# Fitting a nanobody to a bacteriocin immunity protein

A helical surface that mixes exposed nonpolar side chains with amides, hydroxyls and charges sets a binder two tasks: covering the greasy parts and leaving the polar groups with partners or water. Here that surface belongs to a bacteriocin immunity protein from Lactobacillales, and the binder is a nanobody. All structures and binding effects are computed and may be mistaken.

Target sequence: MAKNDKEIDILNDVINLLIQEDLTTDERSILQLAKQRLERHLYFPRIISDLEQSFTPLAMQQKLSKSLSPLYLKITSQEFKNKYQGFGYGLGMNFGGGGGNF

Starting nanobody: QVQLQESGGGLVQAGGSLRLSCAASGTIDDVIFTGWYRQAPGKEREFVAAIFSSGSTKYADSVKGRFTISRDNAKNTVYLQMNSLKPEDTAVYYCAVTGRDRRTDQLASYWGQGTQVTVSS

The predicted pose of the binder on its target:
Amino acid sequence: MAKNDKEIDILNDVINLLIQEDLTTDERSILQLAKQRLERHLYFPRIISDLEQSFTPLAMQQKLSKSLSPLYLKITSQEFKNKYQGFGYGLGMNFGGGGGNF
Amino acid sequence: QVQLQESGGGLVQAGGSLRLSCAASGTIDDVIFTGWYRQAPGKEREFVAAIFSSGSTKYADSVKGRFTISRDNAKNTVYLQMNSLKPEDTAVYYCAVTGRDRRTDQLASYWGQGTQVTVSS
């Protein structure tokens, strides 16, 4: 899947979540900001890092809404981080045959 | 499929120290973080500390500077060093592993049975 396709995939996930009735006000605010940044094509690795950092305290406190589980698991997975959050995303860099890892 | 066993709880005087252990057996793939939680009688279970697969740590404000979470990957064990204990720290302490449940593809937490910590004044 091309990187622009993954950005669209994440945007669709965010939009679909925003119609859920079980999200808290804080969760809605986090998602609304991510939606705006995705629609403006701002830097994707930063958007994802900020989403993870915003949701992680909720997950640690056992307070993350269940509807957010698929998105949180997607953006925290090692496969996703290796492909879409690595150093050099969008720059075309290639270290050892892969995109920016890390 | 992960099983967690806490140990190291007990009775201690205020100002004292205890070290809790959380030993894991079984499958521990897809872990995001392992945490310690506590529950005093009549209160909700509350977050104490977490260690992430990266090694990063987070603490509740009420324990910062007194408690330290650490991990020994060779032993599949996570520790909570508790110093300068207060009566308010009295609770059952639970460890939990949080990550992907491969059966349901959902975020899930797997809990130990708990260990009692009692801090007398």
């Amino acid at each position: 899947m091309a990187k622009n396709d993954k950005e669209i995939d994440i945007l669709n996930d965010v939009i679909n979540l925003l119609i859920q009735e079980d999200l808290t006000t804080d969760e809605r605010s986090i998602l609304q900001l991510a939606k705006q940044r995705l629609e403006r094509h701002l830097y994707f690795p930063r958007i994802i890092s900020d989403l993870e950092q915003s949701f992680t305290p909720l997950a640690m406190q056992q307070k993350l809404s269940k509807s957010l589980s698929p998105l949180y698991l997607k953006i925290t997975s090692q496969e996703f981080k290796n492909k879409y959050q690595g150093f050099g995303y969008g720059l075309g860099m290639n270290f050892g045959g892969g995109g920016g890892n890390f | 499929q992960v099983q967690l066993q806490e140990s190291g709880g007990g009775l201690v005087q205020a100002g004292g120290s205890l070290r809790l252990s959380c030993a894991a057996s079984g499958t521990i793939d897809d872990v995001i973080f392992t945490g310690w939680y506590r529950q005093a009688p009549g209160k909700e279970r509350e977050f104490v500390a977490a260690i992430f697969s990266s090694g990063s740590t987070k603490y509740a404000d009420s324990v910062k500077g007194r408690f330290t979470i650490s991990r020994d990957n060779a032993k599949n064990t996570v520790y909570l060093q508790m110093n300068s204990l207060k009566p308010e720290d009295t609770a059952v302490y639970y460890c939990a592993v949080t990550g992907r449940d491969r059966r349901t593809d959902q975020l899930a937490s797997y809990w130990g049975q708990g260990t009692q910590v009692t801090v007398s004044s």

Numbering runs sequentially along each chain. Substitutions are always in the binder, and target residues are labelled as such. Each trial is compared with the baseline, the best design so far.

## Target Met60 and the CDR3 contacts

Initially, binder Phe33, Tyr37, Phe47, Phe52 and Lys58 surround target Met60, while CDR3 lies along target Ser69, Tyr72 and Leu73.

Trial 1 combines Phe52Tyr and Leu107Phe, and is predicted to weaken binding greatly. In the baseline, Phe52 rests against target Thr56 and Met60, and Leu107 against target Tyr72 and Leu73. The variant cannot be placed reliably, so neither the added hydroxyl nor the added ring can be singled out.

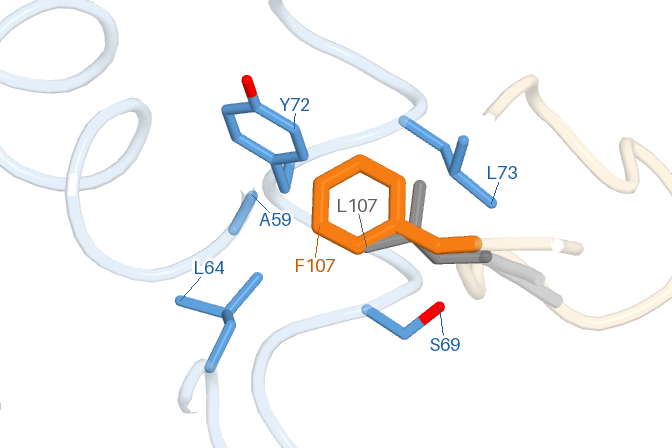
Leu107Phe, overlaid on the earlier pose near target Ser69, Tyr72 and Leu73, with the old side chain gray, the new one orange and target residues blue. Throughout, dashed lines are the polar contacts of just the one model drawn; only those that persist from model to model count as bonds in the text.

In trial 2, Lys58Tyr with Asp105Asn is predicted to strengthen binding. Tyr58 takes over the lysine's contact with target Met60, plausibly giving the thioether a better partner in an aromatic ring. Position 105 loses its charge but stays peripheral, and binder Thr98 gains a hydrogen bond to target Gln62. Both substitutions enter the baseline.

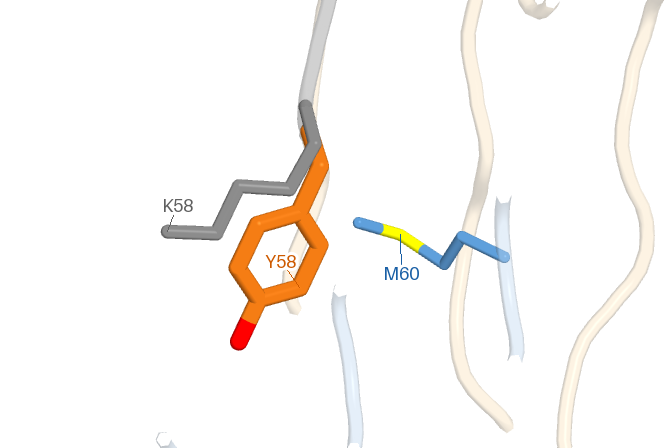
Lys58Tyr beside target Met60.

Trial 3 introduces Ala50Met and Gln106Tyr, with binding predicted to weaken sharply. Methionine touches target Met60 as alanine does, perhaps crowding it. Gln106 hydrogen-bonds to target Ser69 and the backbone of target Lys66, whereas tyrosine only leans on that stretch, a likely cost.

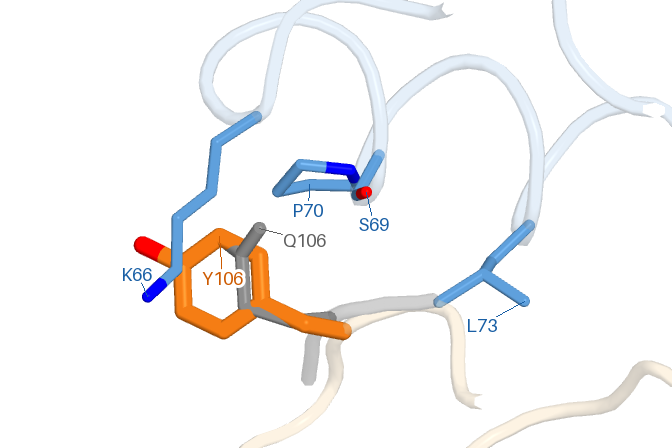
Gln106Tyr near target Lys66, Ser69 and Pro70.

## Around target Gln62

Trial 4 pairs Ile32Val with Thr98Phe and is predicted to strengthen binding. Position 32 still only grazes target Tyr72, Leu73 and Thr76. Phe98 replaces a hydrogen bond to target Gln62 with packing, and binder Tyr58 now reaches target Thr56. Binder Tyr37 and Leu107 also give up hydrogen bonds, suggesting that better surface coverage can repay such losses. The pair is carried forward.

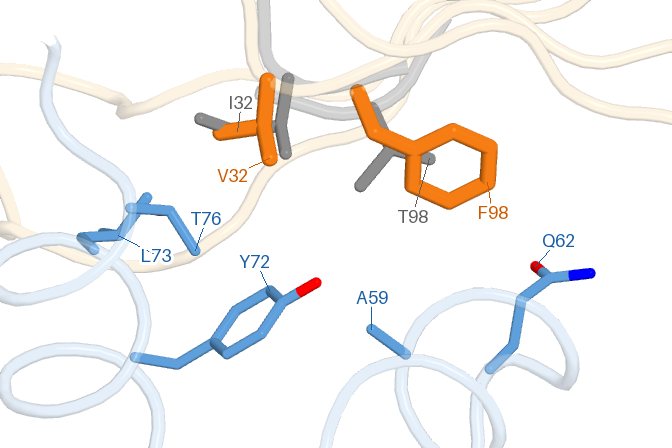
Ile32Val and Thr98Phe with target Gln62, Tyr72, Leu73 and Thr76.

Phe98Gly and Leu107Phe, in trial 5, are predicted to weaken binding substantially. Glycine has no side chain to cover target Gln62. Although Phe107 extends beyond target Tyr72 to Ala59 and Leu73, the pose shifts and binder Tyr58 leaves target Thr56 and Met60.

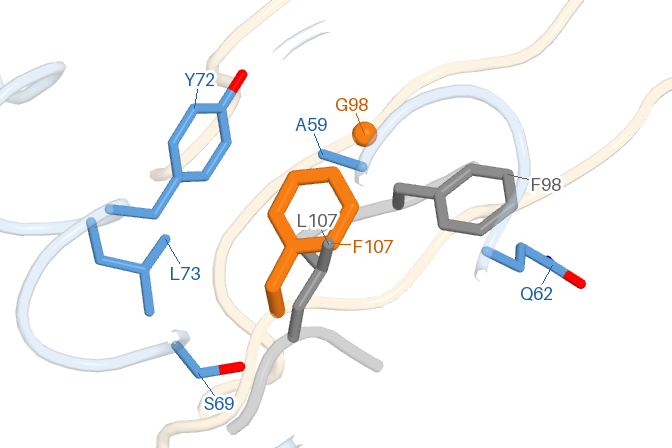
Leu107Phe and Phe98Gly near target Ala59, Gln62, Tyr72 and Leu73.

## CDR1 and the neighbouring loops

Trial 6 makes Phe33Asn and Tyr58Phe, and binding is predicted to weaken greatly. Both original rings contact target Met60, and the variant has no dependable pose. Replacing Phe33 with a small polar amide seems the harsher change, but the loss of the Tyr58 hydroxyl is not tested separately.

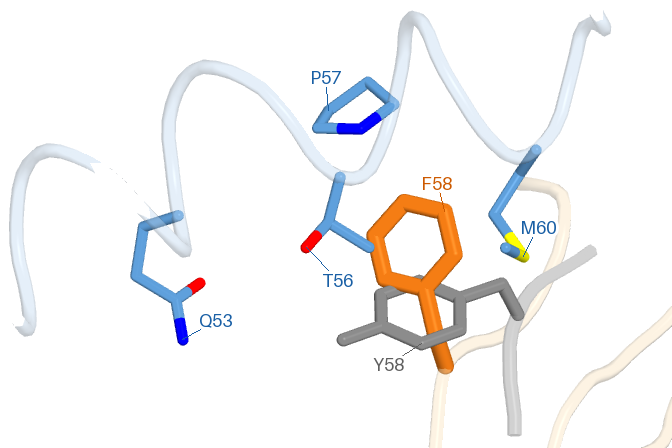
Tyr58Phe near target Thr56, Pro57 and Met60.

Trial 7 brings together Ile28Leu, Asp29Ser, Tyr58Glu and Asn105Leu, which are predicted to weaken binding markedly. Leu28 gains contact with Gly100 and Phe102 in the target's tail, while positions 29 and 105 contribute little contact. Glu58 loses target Thr56 and puts a charge beside target Met60, probably a poor exchange for a ring.

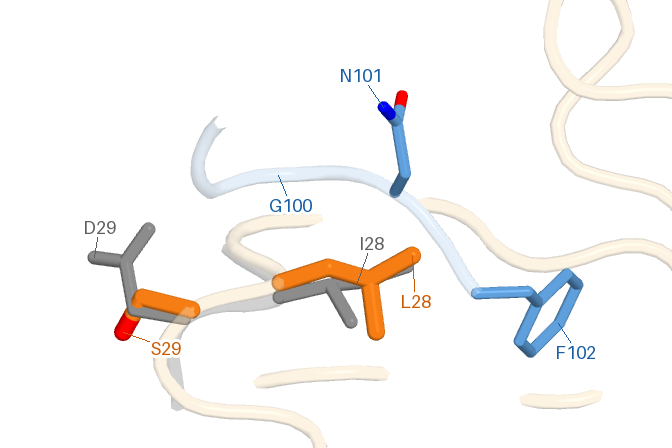
Ile28Leu and Asp29Ser beside target Gly100, Asn101 and Phe102.

In trial 8, Ile28Pro with Leu107Phe is predicted to weaken binding. Proline, like isoleucine, merely brushes the target's tail. Phe107 again broadens its contacts, and binder Gln106 loses its hydrogen bond to the target Lys66 backbone, as in trial 5. The larger ring may displace its neighbour, though it is never tried alone.

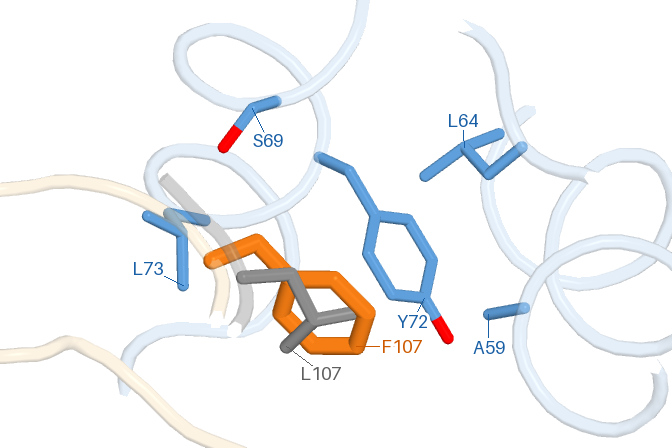
Leu107Phe among target Ala59, Ser69, Tyr72 and Leu73.

Trial 9 tests Phe33Trp and Asn105Asp, and is predicted to weaken binding considerably. Tryptophan keeps phenylalanine's contacts with target Ala59 and Met60, and Asp105 moves against target Pro70. The pose shifts, taking binder Leu107 from target Tyr72 to Leu73. Either the bulkier ring or the restored charge could be responsible.

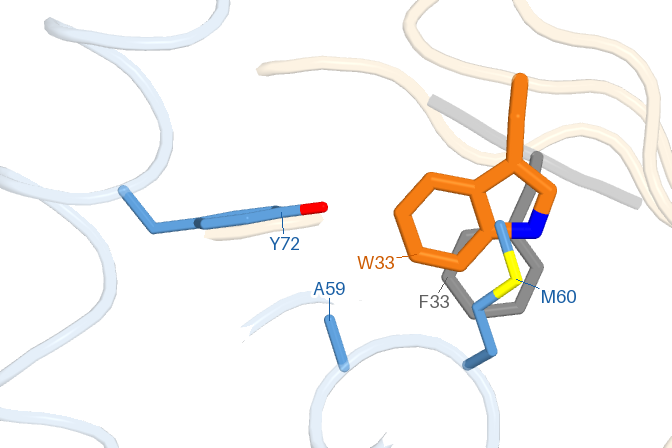
Phe33Trp beside target Ala59 and Met60.

Val32Leu and Tyr58Asn, in trial 10, are predicted to weaken binding. Leucine meets target Tyr72 and Thr76 more fully than valine, but binder Leu107 loses target Tyr72. Asn58 retains target Met60 without reaching Thr56, consistent with a preference for tyrosine's broad face.

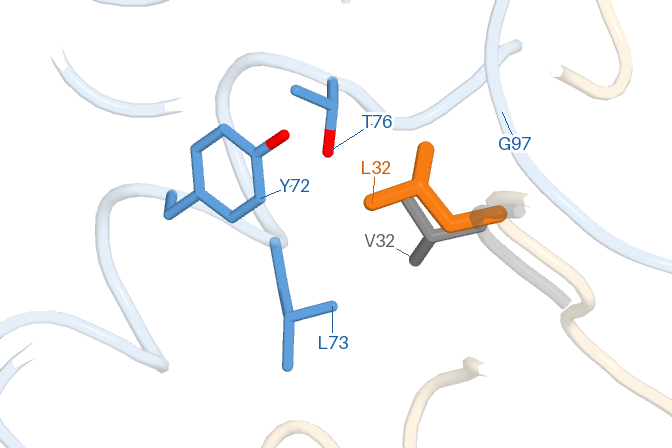
Val32Leu near target Tyr72, Leu73 and Thr76.

Trial 11 combines Ser54Asp with Arg100Lys and is predicted to leave binding essentially unchanged. Asp54 forms a salt bridge with target Lys81 where serine has no lasting contact, and Lys100 lies against target Leu73 as arginine does. An exposed ion pair may scarcely repay the water it displaces. The baseline stays.

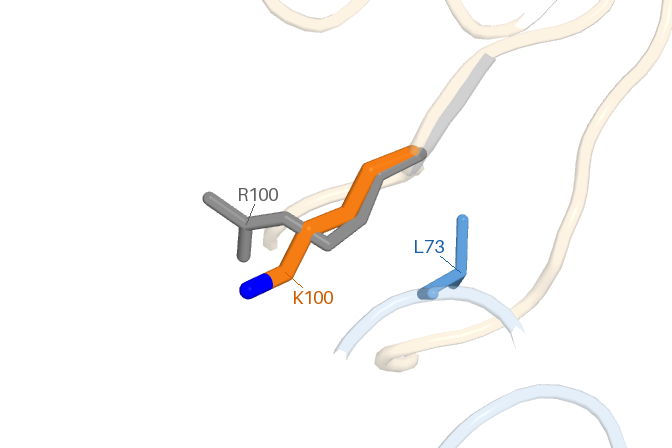
Arg100Lys beside target Leu73.

For trial 12, Val31Tyr and Asn105Ile are predicted to weaken binding sharply. Both add contact, with target Phe102 and Pro70 respectively. However, binder Phe33 loses target Ala59 and binder Leu107 loses target Tyr72, so gains at the rim may come at the centre's expense.

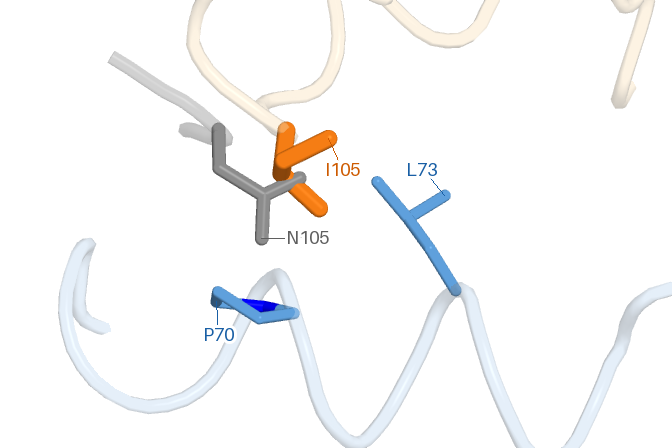
Asn105Ile near target Pro70 and Leu73.

Trial 13 joins Ile28Phe to Phe33Trp, and binding is predicted to weaken greatly. Position 28 loses its faint touch on target Asn101, while Trp33 keeps target Ala59 and Met60. These contacts do not explain so large a drop, although its recurrence with Trp33 suggests a size limit.

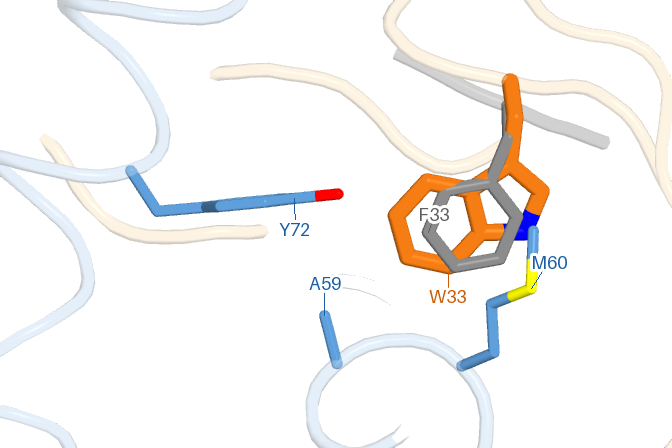
Phe33Trp near target Ala59, Met60 and Tyr72.

## The charged edge and the target's tail

Trial 14, Phe52Arg with Phe98Tyr, is predicted to weaken binding. Arg52 keeps target Met60 and forms a salt bridge with target Glu52, but loses target Thr56 and approaches the like charge of target Lys81. Tyr98 trades packing on target Gln62 for a hydrogen bond. Both positions may prefer nonpolar side chains.

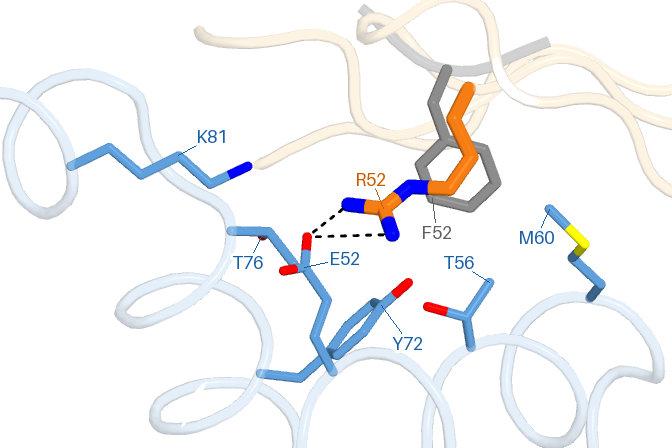
Phe52Arg among target Glu52, Thr56, Met60 and Lys81.

In trial 15, Val31Arg, Thr34Tyr, Val97Ile and Arg100Met are predicted to weaken binding substantially. Position 31 remains clear of the target, and Met100 preserves contact with target Leu73. Positions 34 and 97 both lose target Phe102 and the pose shifts, perhaps because larger side chains fill the space that ring occupies.

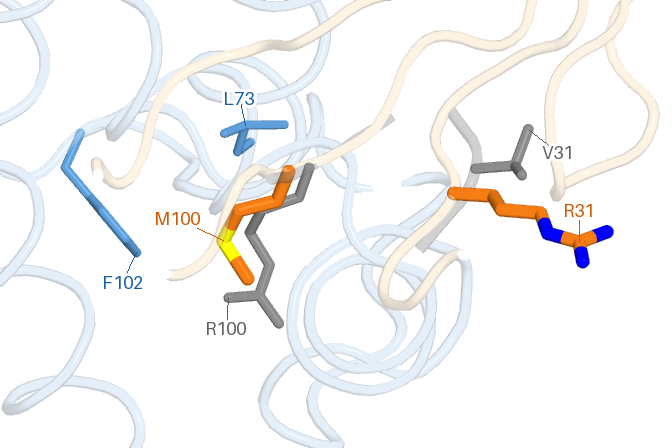
Val31Arg and Arg100Met with target Leu73 and Phe102.

Trial 16 combines Phe52Leu, Ser54Asp, Ser56Arg and Arg100Lys, and is predicted to strengthen binding. Leu52 gives up target Thr56 but keeps a nonpolar contact with target Met60. Replacing unengaged serines, Asp54 pairs with target Lys81 and Arg56 with target Glu52, though each also lies near a like charge. Lys100 stays on target Leu73. Since Ser54Asp and Arg100Lys together are neutral in trial 11, the gain appears to require Leu52, Arg56 or both. All four join the baseline.

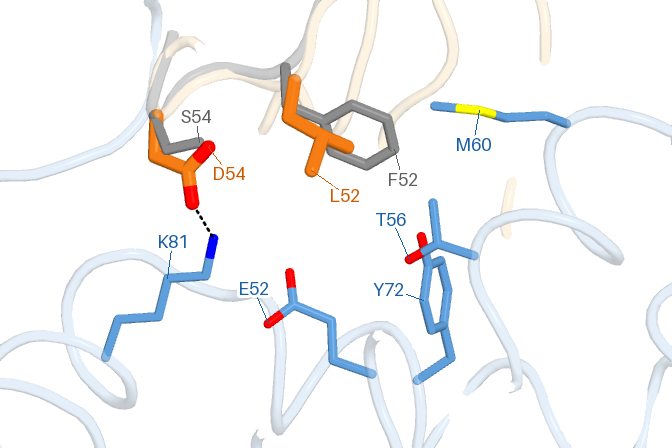
Phe52Leu and Ser54Asp near target Glu52, Met60 and Lys81.

Asp29Ala with Thr34Pro, in trial 17, is predicted to weaken binding. Position 29 has no stable contact either way. Proline loses threonine's contact with target Phe102, and binder Asp54 loses its salt bridge. Lacking a backbone NH, proline may distort the strand leaving CDR1.

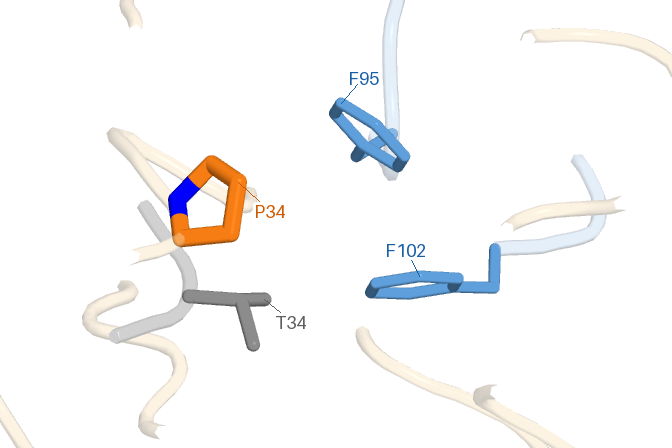
Thr34Pro near target Phe95 and Phe102.

## The interface as a whole

The best design is that of trial 16, which also carries the substitutions of trials 2 and 4. It is predicted to bind far more strongly than the starting nanobody.

Final nanobody: QVQLQESGGGLVQAGGSLRLSCAASGTIDDVVFTGWYRQAPGKEREFVAAILSDGRTYYADSVKGRFTISRDNAKNTVYLQMNSLKPEDTAVYYCAVFGKDRRTNQLASYWGQGTQVTVSS

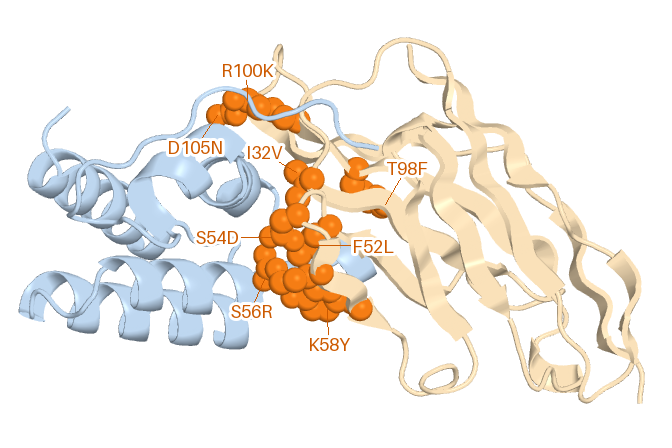
The final complex, with the target pale blue, the binder pale orange and side chains that differ from the start as orange spheres.

The predictions favor a largely nonpolar collar around target Met60, made of binder Phe33, Phe47, a small Ala50, Leu52 and Tyr58, with Tyr37 hydrogen-bonding to the methionine's backbone. They favor aromatic cover for target Gln62 from Phe98 and Trp111, and modest aliphatic side chains at binder 32 and 107 against target Tyr72. Polar groups suit the edges: Asn105 beside target Pro70, Gln106 bonding to target Lys66 and Ser69, and Asp54 and Arg56 facing target Lys81 and Glu52.

Binder Thr34 and Val97 appear to leave room for target Phe102. That contact deserves caution, because the ring ends a glycine-rich tail and is modelled among normally buried nanobody residues.

The predictions disfavor extra bulk at binder 33, 50 and 107, charge in the Met60 collar, and rim contacts gained at the cost of central ones. Because every trial changes several residues, these single-position preferences remain inferences.